Scientist: The starting design is a 64-residue minibinder against a lipopolysaccharide-assembly protein from Akkermansia glycaniphila. How does it sit?

Target: MKRTKRTFFLALSGMLLLGTLPGCGYHIGGLKPKALASMKTFNVVMMENRSLEPQAGVLMTSALTDVLQRDGTYEIATRNAGDFRIEGCVTGISFRQERSSYTDSYLSTEIGLQLFVTYNVYSNKTGKLLTSGSTTATSTFFNSGNVQTARTNALSYAVRRAAENIADRLTNG

Starting binder: DHLSKEEQKMVAMLAVIAHRIYPPDEPLSPKDFYRRYKTQKKLIESFSPEEKERLKRQLEQLFQ

A model of the two together, with the target as the first chain:
Amino acid sequence: MKRTKRTFFLALSGMLLLGTLPGCGYHIGGLKPKALASMKTFNVVMMENRSLEPQAGVLMTSALTDVLQRDGTYEIATRNAGDFRIEGCVTGISFRQERSSYTDSYLSTEIGLQLFVTYNVYSNKTGKLLTSGSTTATSTFFNSGNVQTARTNALSYAVRRAAENIADRLTNG
Amino acid sequence: DHLSKEEQKMVAMLAVIAHRIYPPDEPLSPKDFYRRYKTQKKLIESFSPEEKERLKRQLEQLFQ
């Protein structure tokens, strides 16, 4: 039992040294997850959509593809499956009233939008699950004036944040 | 490699969608549009015929 505590203490000290070096390599991008270390190309399967926002699947598919390609860690495959594929689902979108505000000229209500996304990453060569996860992303808009446009913009922002979160997980571990 | 004219239109619509998802402060330049078009083309080229048909229907609703 004492050897376990000493081993834990030494491992903890190593982690503390990594945390005390303000260099960017400790938590910064460019470190692939081990499950993806040998992977170079990817494809994105059309995202499933279980939310009440009918466009959410298309938005997530397009955004995730764009963010991953712009990152440059992996290259999108054409015509054939890449080394791995990303399958995902928009599992929900919720709205809640954040705050009502009265000003000299109008009433407005701030609405919070929360997007929920899950994903699985499979090897196209073996069919095995390599990694999986979920993310949430939030955005806000005001329920006044052009509310339909504001809602669409807020959804687009949340979609981008979710796509960036997923891409970060696949490029930074 | 050769996308039909209908598929080329879907790729262009996806490139517009990808731009809309980014912050609106920067206007879409021809270079940025071309880069996004190439990325979304690769996406569509990876789709099954069933996925392309689903995409077509969803894009028609978005751009009506």

Colleague: Its three helices gather around the target helix running through V58, S62 and D66. Helix 1 touches target L59, A63 and R160, helix 2 reaches from T61 and T65 across to E75 and T78, and helix 3 covers M46, Q55 and V58. All structures and outcomes here are computed, not measured.

Scientist: The first step is Q58Y, in binder helix 3, where the glutamine rests on target V58.

Colleague: Predicted affinity falls, so the starting design remains the incumbent, our best so far. The tyrosine keeps target V58 and adds M46, so its contacts don't explain the drop.

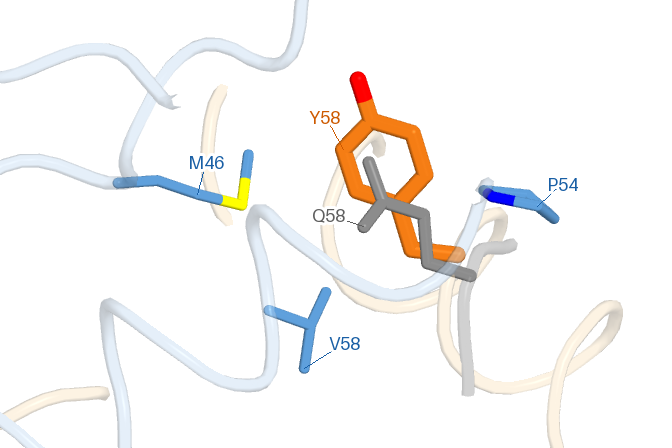
Q58Y beside target M46, P54 and V58, with the old side chain gray, the new one orange and target residues blue. Throughout, dashed lines are the polar contacts of just the one model drawn; a bond that most other predictions lack is treated as absent in the text.

Scientist: What about T39H/S46M, in helix 2? Binder T39 lies against target T65 and Q69, while S46 grazes N43 and A77.

Colleague: It ranks far lower, and no reliable pose emerges. Either larger side chain might crowd the interface, but we can't tell which.

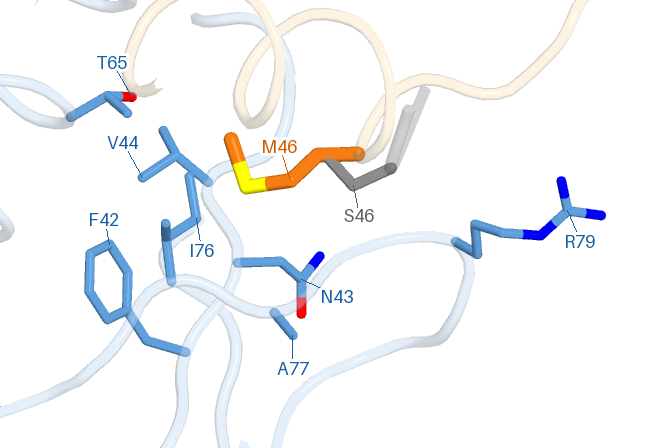
S46M, with the variant laid onto the earlier pose, near target N43, V44, I76 and A77.

Scientist: Next is Y22N/S29T/E51Q. Binder loop residue Y22 hydrogen-bonds to target D66 and R70, S29 has no lasting contact, and E51 bonds to the backbone of target M46.

Colleague: Predicted affinity rises, and all three swaps carry forward. N22 lies against target R160, T29 still has no partner, and Q51 only brushes target V45 and M46. The old hydrogen bonds appear dispensable, though the contacts don't explain the gain.

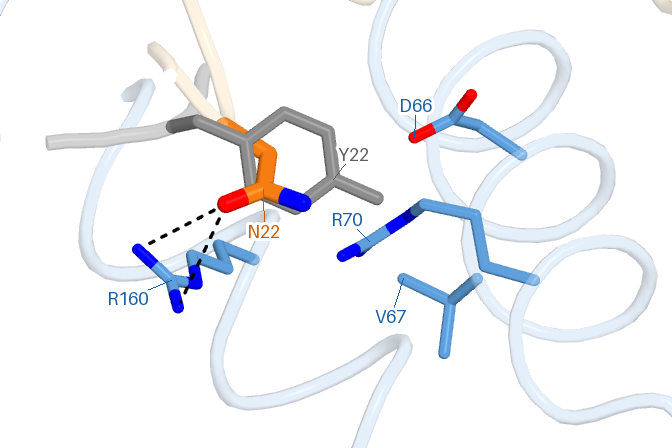
Y22N with target D66, R70 and R160.

Scientist: And S46N alone? That serine now just skims target N43 and V44.

Colleague: It ranks higher and becomes the incumbent. The asparagine hydrogen-bonds to the target backbone at A77, R79 and N80, and touches N43 and T78. An amide can both donate and accept hydrogen bonds, which probably suits this loop's exposed backbone.

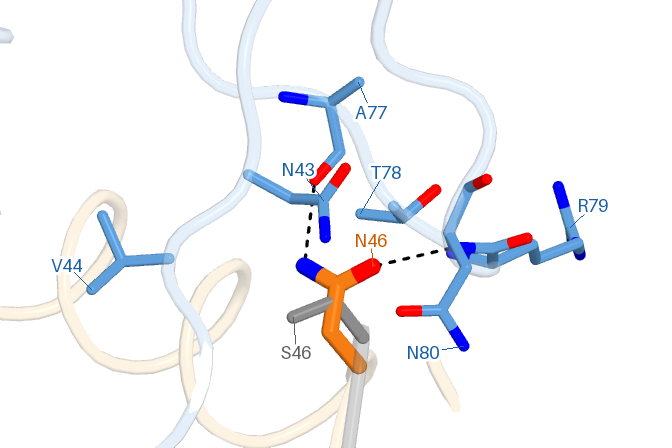
S46N beside target A77, T78, R79 and N80.

Scientist: In helix 1, binder A18 sits against target D66. How does A18I fare?

Colleague: Predicted affinity falls sharply. Isoleucine touches target S62, A63 and D66, but binder L14 loses its backbone hydrogen bond to S62, and I17 leaves target L59 and S62. The added bulk likely pries helix 1 away.

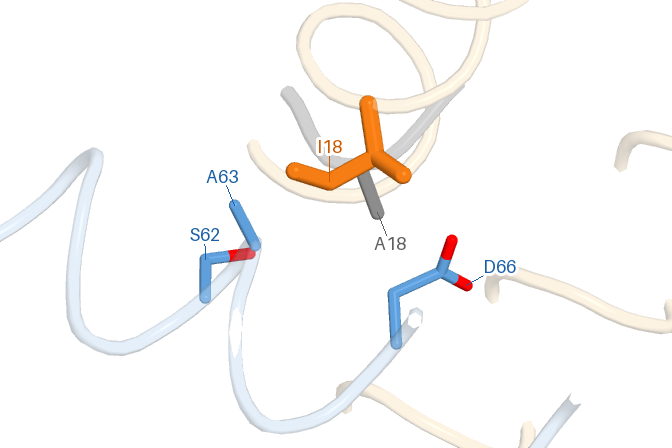
A18I against target S62, A63 and D66.

Scientist: Then K41A, at a helix 2 lysine with no consistent target partner?

Colleague: The ranking is about level, and the incumbent stays. Alanine makes no contact either. Binder R54 loses its salt bridge to target E48, suggesting that pair matters little.

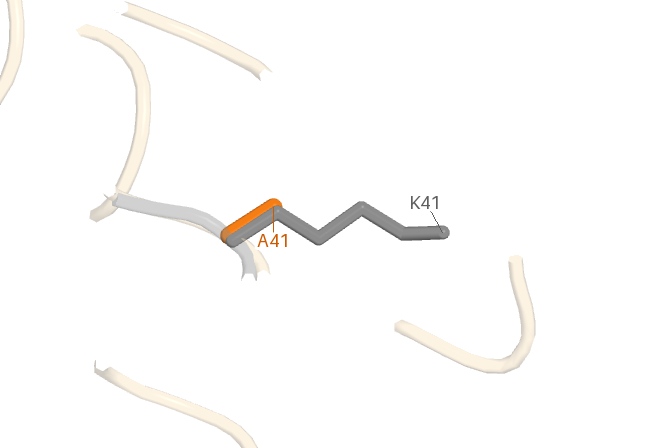
K41A, with no target residue close enough to draw.

Scientist: Binder L43, in helix 2, nestles against target V44, T61 and T65. What does L43F do?

Colleague: It ranks far lower, with no dependable pose. Both residues are hydrophobic, so I suspect the rigid ring doesn't fit the space leucine occupies.

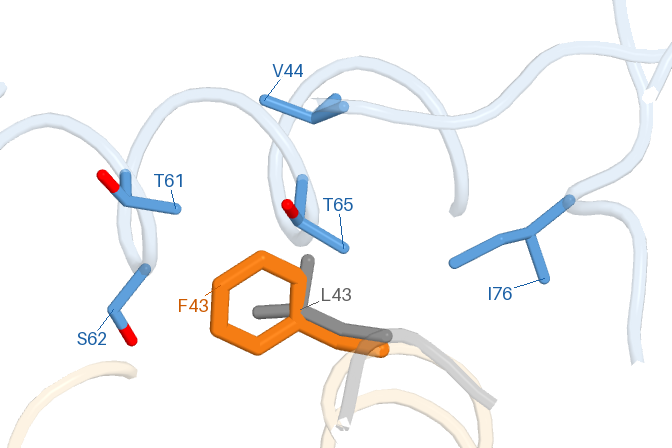
L43F near target V44, T61, T65 and I76.

Scientist: Now Q40M/L62I. In helix 2, Q40 hydrogen-bonds to target S62, including its backbone, and in helix 3, L62 touches target Q55.

Colleague: Predicted affinity rises, giving a new incumbent. M40 lies across target S62, T65 and D66, while I62 keeps Q55 and adds V58. Broader nonpolar packing may outweigh the lost hydrogen bonds, though neither swap can take the credit alone.

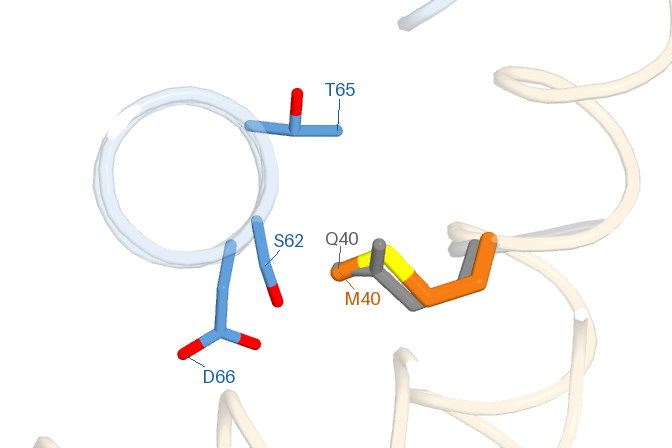
Q40M across target S62, T65 and D66.

Scientist: How about T39Q/N46H/R54Y? Binder T39 touches target Q69, N46 bonds to the backbone of the target's A77 to N80 loop, and R54 is marginally near target M46 and E48.

Colleague: That ranks lower. Q39 keeps target Q69 and Y54 settles on M46, but H46 retains only the bond to A77. Weaker pairing with the loop may contribute, as may the lost salt bridge between binder K42 and target E75.

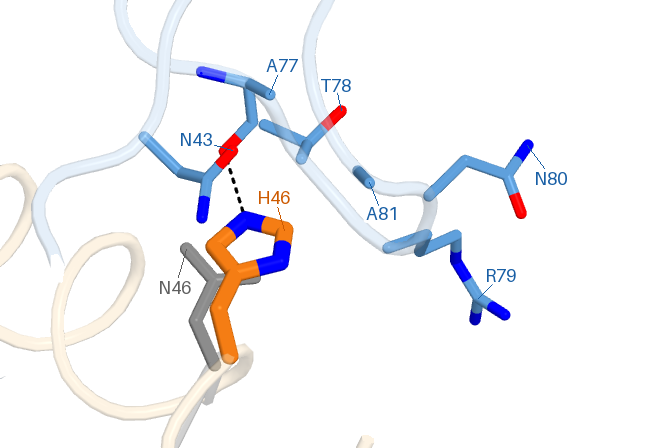
N46H beside target A77, R79 and N80.

Scientist: Take D1E/M40L. The binder's terminal D1 forms a salt bridge with target R79, and M40 spans target S62, T65 and D66.

Colleague: Predicted affinity falls. E1 preserves the bridge, whereas L40 hardly reaches S62. Leucine is shorter and branched, so lost reach is the likelier cause.

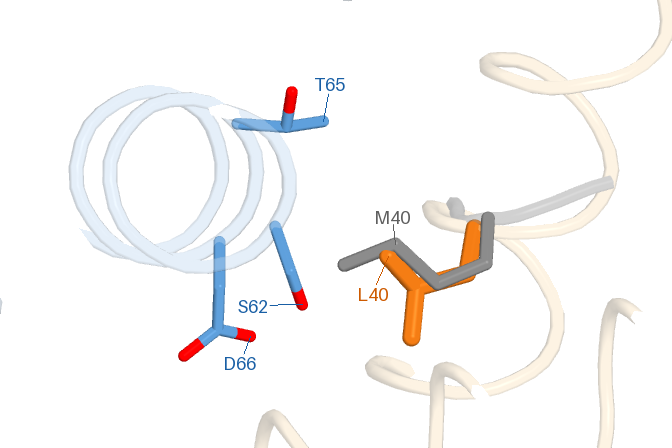
M40L with target S62, T65 and D66.

Scientist: And N22F/R54L? Binder N22 rests on target R160, and R54 has only glancing contact with M46 and E48.

Colleague: Predicted affinity is essentially unchanged, so neither is kept. F22 spreads over target A63, D66, V67, R70, R160 and E164, and L54 meets M46. Perhaps covering so many charged groups with a nonpolar ring offsets the extra packing.

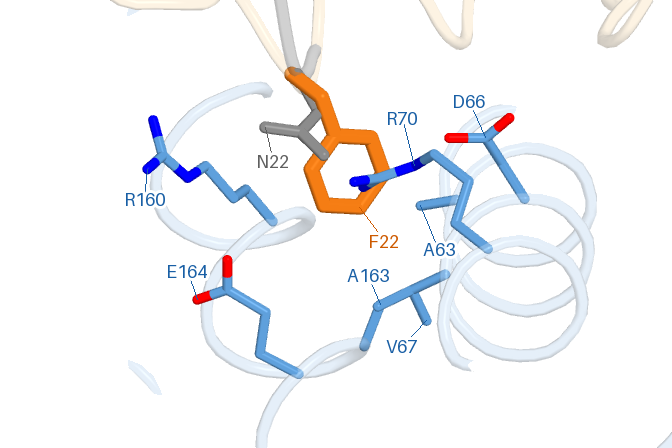
N22F among target D66, V67, R70, R160 and E164.

Scientist: What of A18N? The alanine touches target D66, and its backbone now bonds to S62.

Colleague: It ranks lower. Asparagine contacts both, but the backbone bond goes, and binder L14 and I17 also lose hold of target S62. Since polar and nonpolar replacements both disturb these neighbors, size looks like the problem.

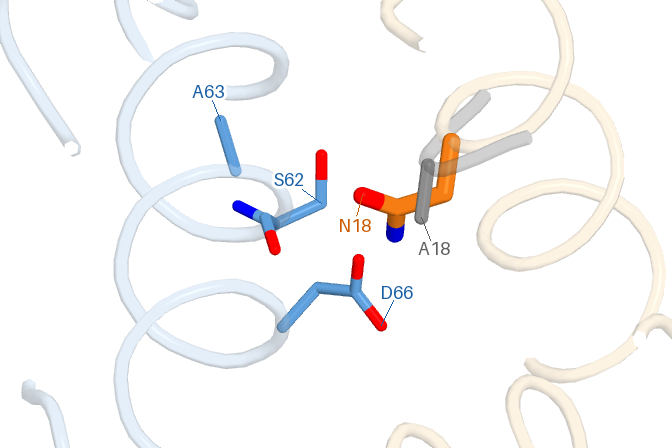
A18N against target S62, A63 and D66.

Scientist: Next, I21Y/M40N/I62Y, one swap per helix. I21 touches target L59, A63 and R160, M40 covers S62, T65 and D66, and I62 meets Q55 and V58.

Colleague: Predicted affinity falls steeply. Y21 trades target L59 for S156, N40 scarcely meets S62, and Y62 trades V58 for L59. Binder I17 also loses its packing. Several nonpolar contacts change together, so the blame can't be assigned.

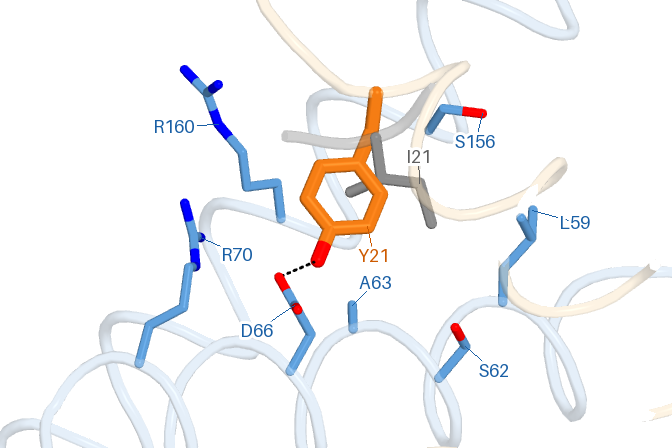
I21Y near target L59, A63, S156 and R160.

Scientist: Consider A18H/N22Y, with binder A18 against target S62 and D66, and N22 against R160.

Colleague: The pair ranks lower. H18 hydrogen-bonds to target S62, S156 and the L59 backbone, and Y22 lies on N153, Y157 and R160. Yet binder L14 and I17 lose target S62, and I21 loses A63. Helix 1 seems to shift to accommodate the histidine, although the tyrosine could contribute.

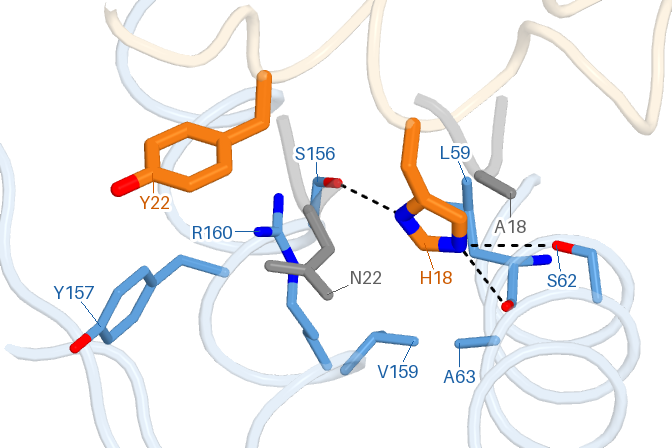
A18H/N22Y, with the old binder laid onto the new pose, near target L59, S62, S156 and R160.

Scientist: Then Q51A/I62V, in helix 3? Q51 grazes target V45 and M46, while I62 contacts Q55 and V58.

Colleague: It ranks about the same, and the incumbent stands. A51 remains marginal and V62 keeps only target Q55, but binder L59 now touches target V58, possibly compensating.

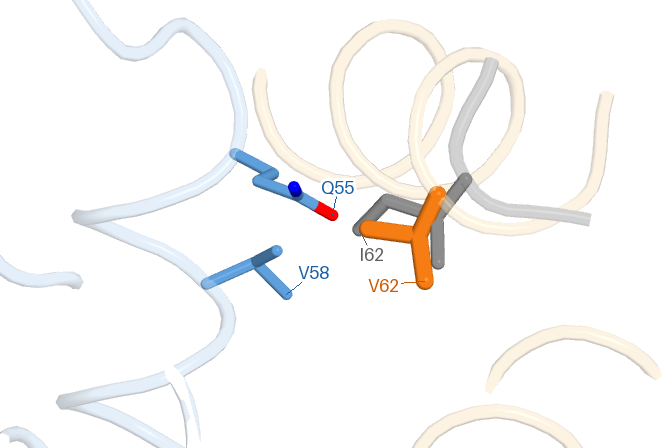
I62V beside target Q55 and V58.

Scientist: What happens with I21L/L55F? Binder I21 lies on target L59, A63 and R160, and L55, in helix 3, on M46 and V58.

Colleague: There is a large fall in predicted affinity. L21 exchanges target R160 for S156, and F55 adds T61. Meanwhile binder I17 loses target L59 and S62, and A18 loses its backbone bond. Either the altered branching or the larger ring could be unseating helix 1.

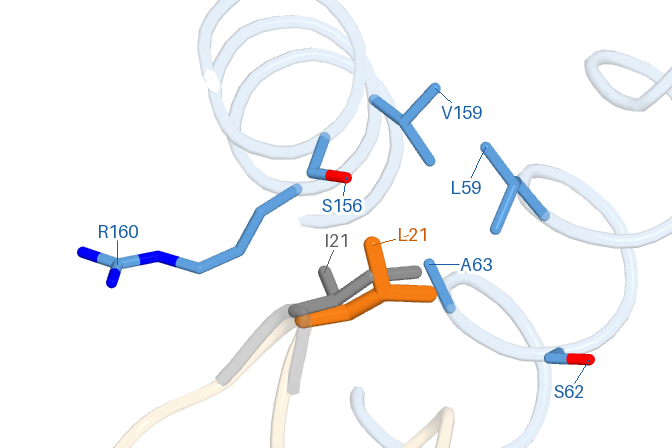
I21L near target L59, A63, S156 and R160.

Scientist: And L14Q/I21V/L43A? The L14 backbone bonds to target S62, I21 touches L59, A63 and R160, and L43 sits against V44, T61 and T65.

Colleague: It ranks far lower. Q14 keeps the backbone bond, but V21 no longer reaches target L59, and A43 only brushes T65 and I76. Shrinking those two hydrophobic side chains plausibly leaves gaps, though the effects can't be separated.

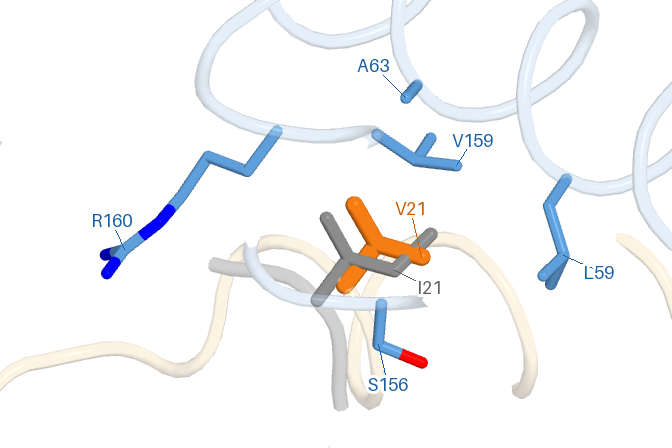
I21V with target L59, A63 and R160.

Scientist: So which design comes out best?

Colleague: The one carrying Y22N/S29T/Q40M/S46N/E51Q/L62I. It ranks far higher than the start, with a confidently predicted interface.

Final binder: DHLSKEEQKMVAMLAVIAHRINPPDEPLTPKDFYRRYKTMKKLIENFSPEQKERLKRQLEQIFQ

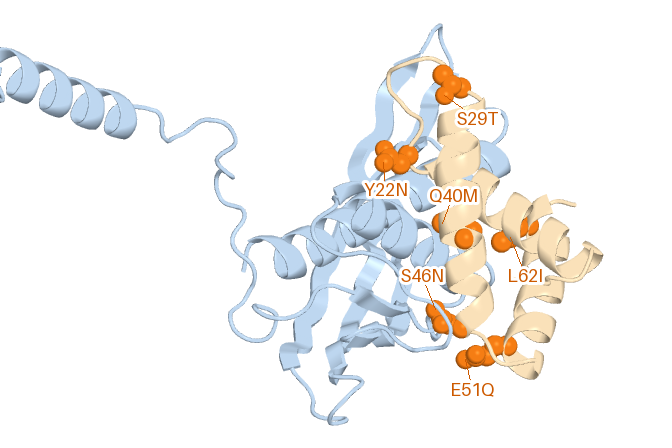
The final complex, with the target pale blue, the binder pale orange and side chains that differ from the start as orange spheres.

Scientist: What does this target want from a binder?

Colleague: The predictions favor a close fit around the target helix from V58 to D66. On the binder, that means a small alanine at 18, letting helix 1 bond to target S62, with I17 and I21 against target L59. Position 43 favors leucine against target V44, T61 and T65, and position 40 a long, flexible methionine. L55 and F47 cover target M46. The clearest single gain comes from asparagine at 46, pairing with the target's loop backbone, while binder K42 and D1 offer opposite charges to target E75 and R79. Binder positions 41, 51 and 54 appear more forgiving, and 62 accepts isoleucine or valine.

The predictions disfavor larger residues at 18 and aromatic rings at 43 or 58. Shorter replacements for M40, and any change to I21, also rank lower, though those come only alongside other swaps. Extra contacts are no guarantee of higher predicted affinity, especially when they displace helix 1.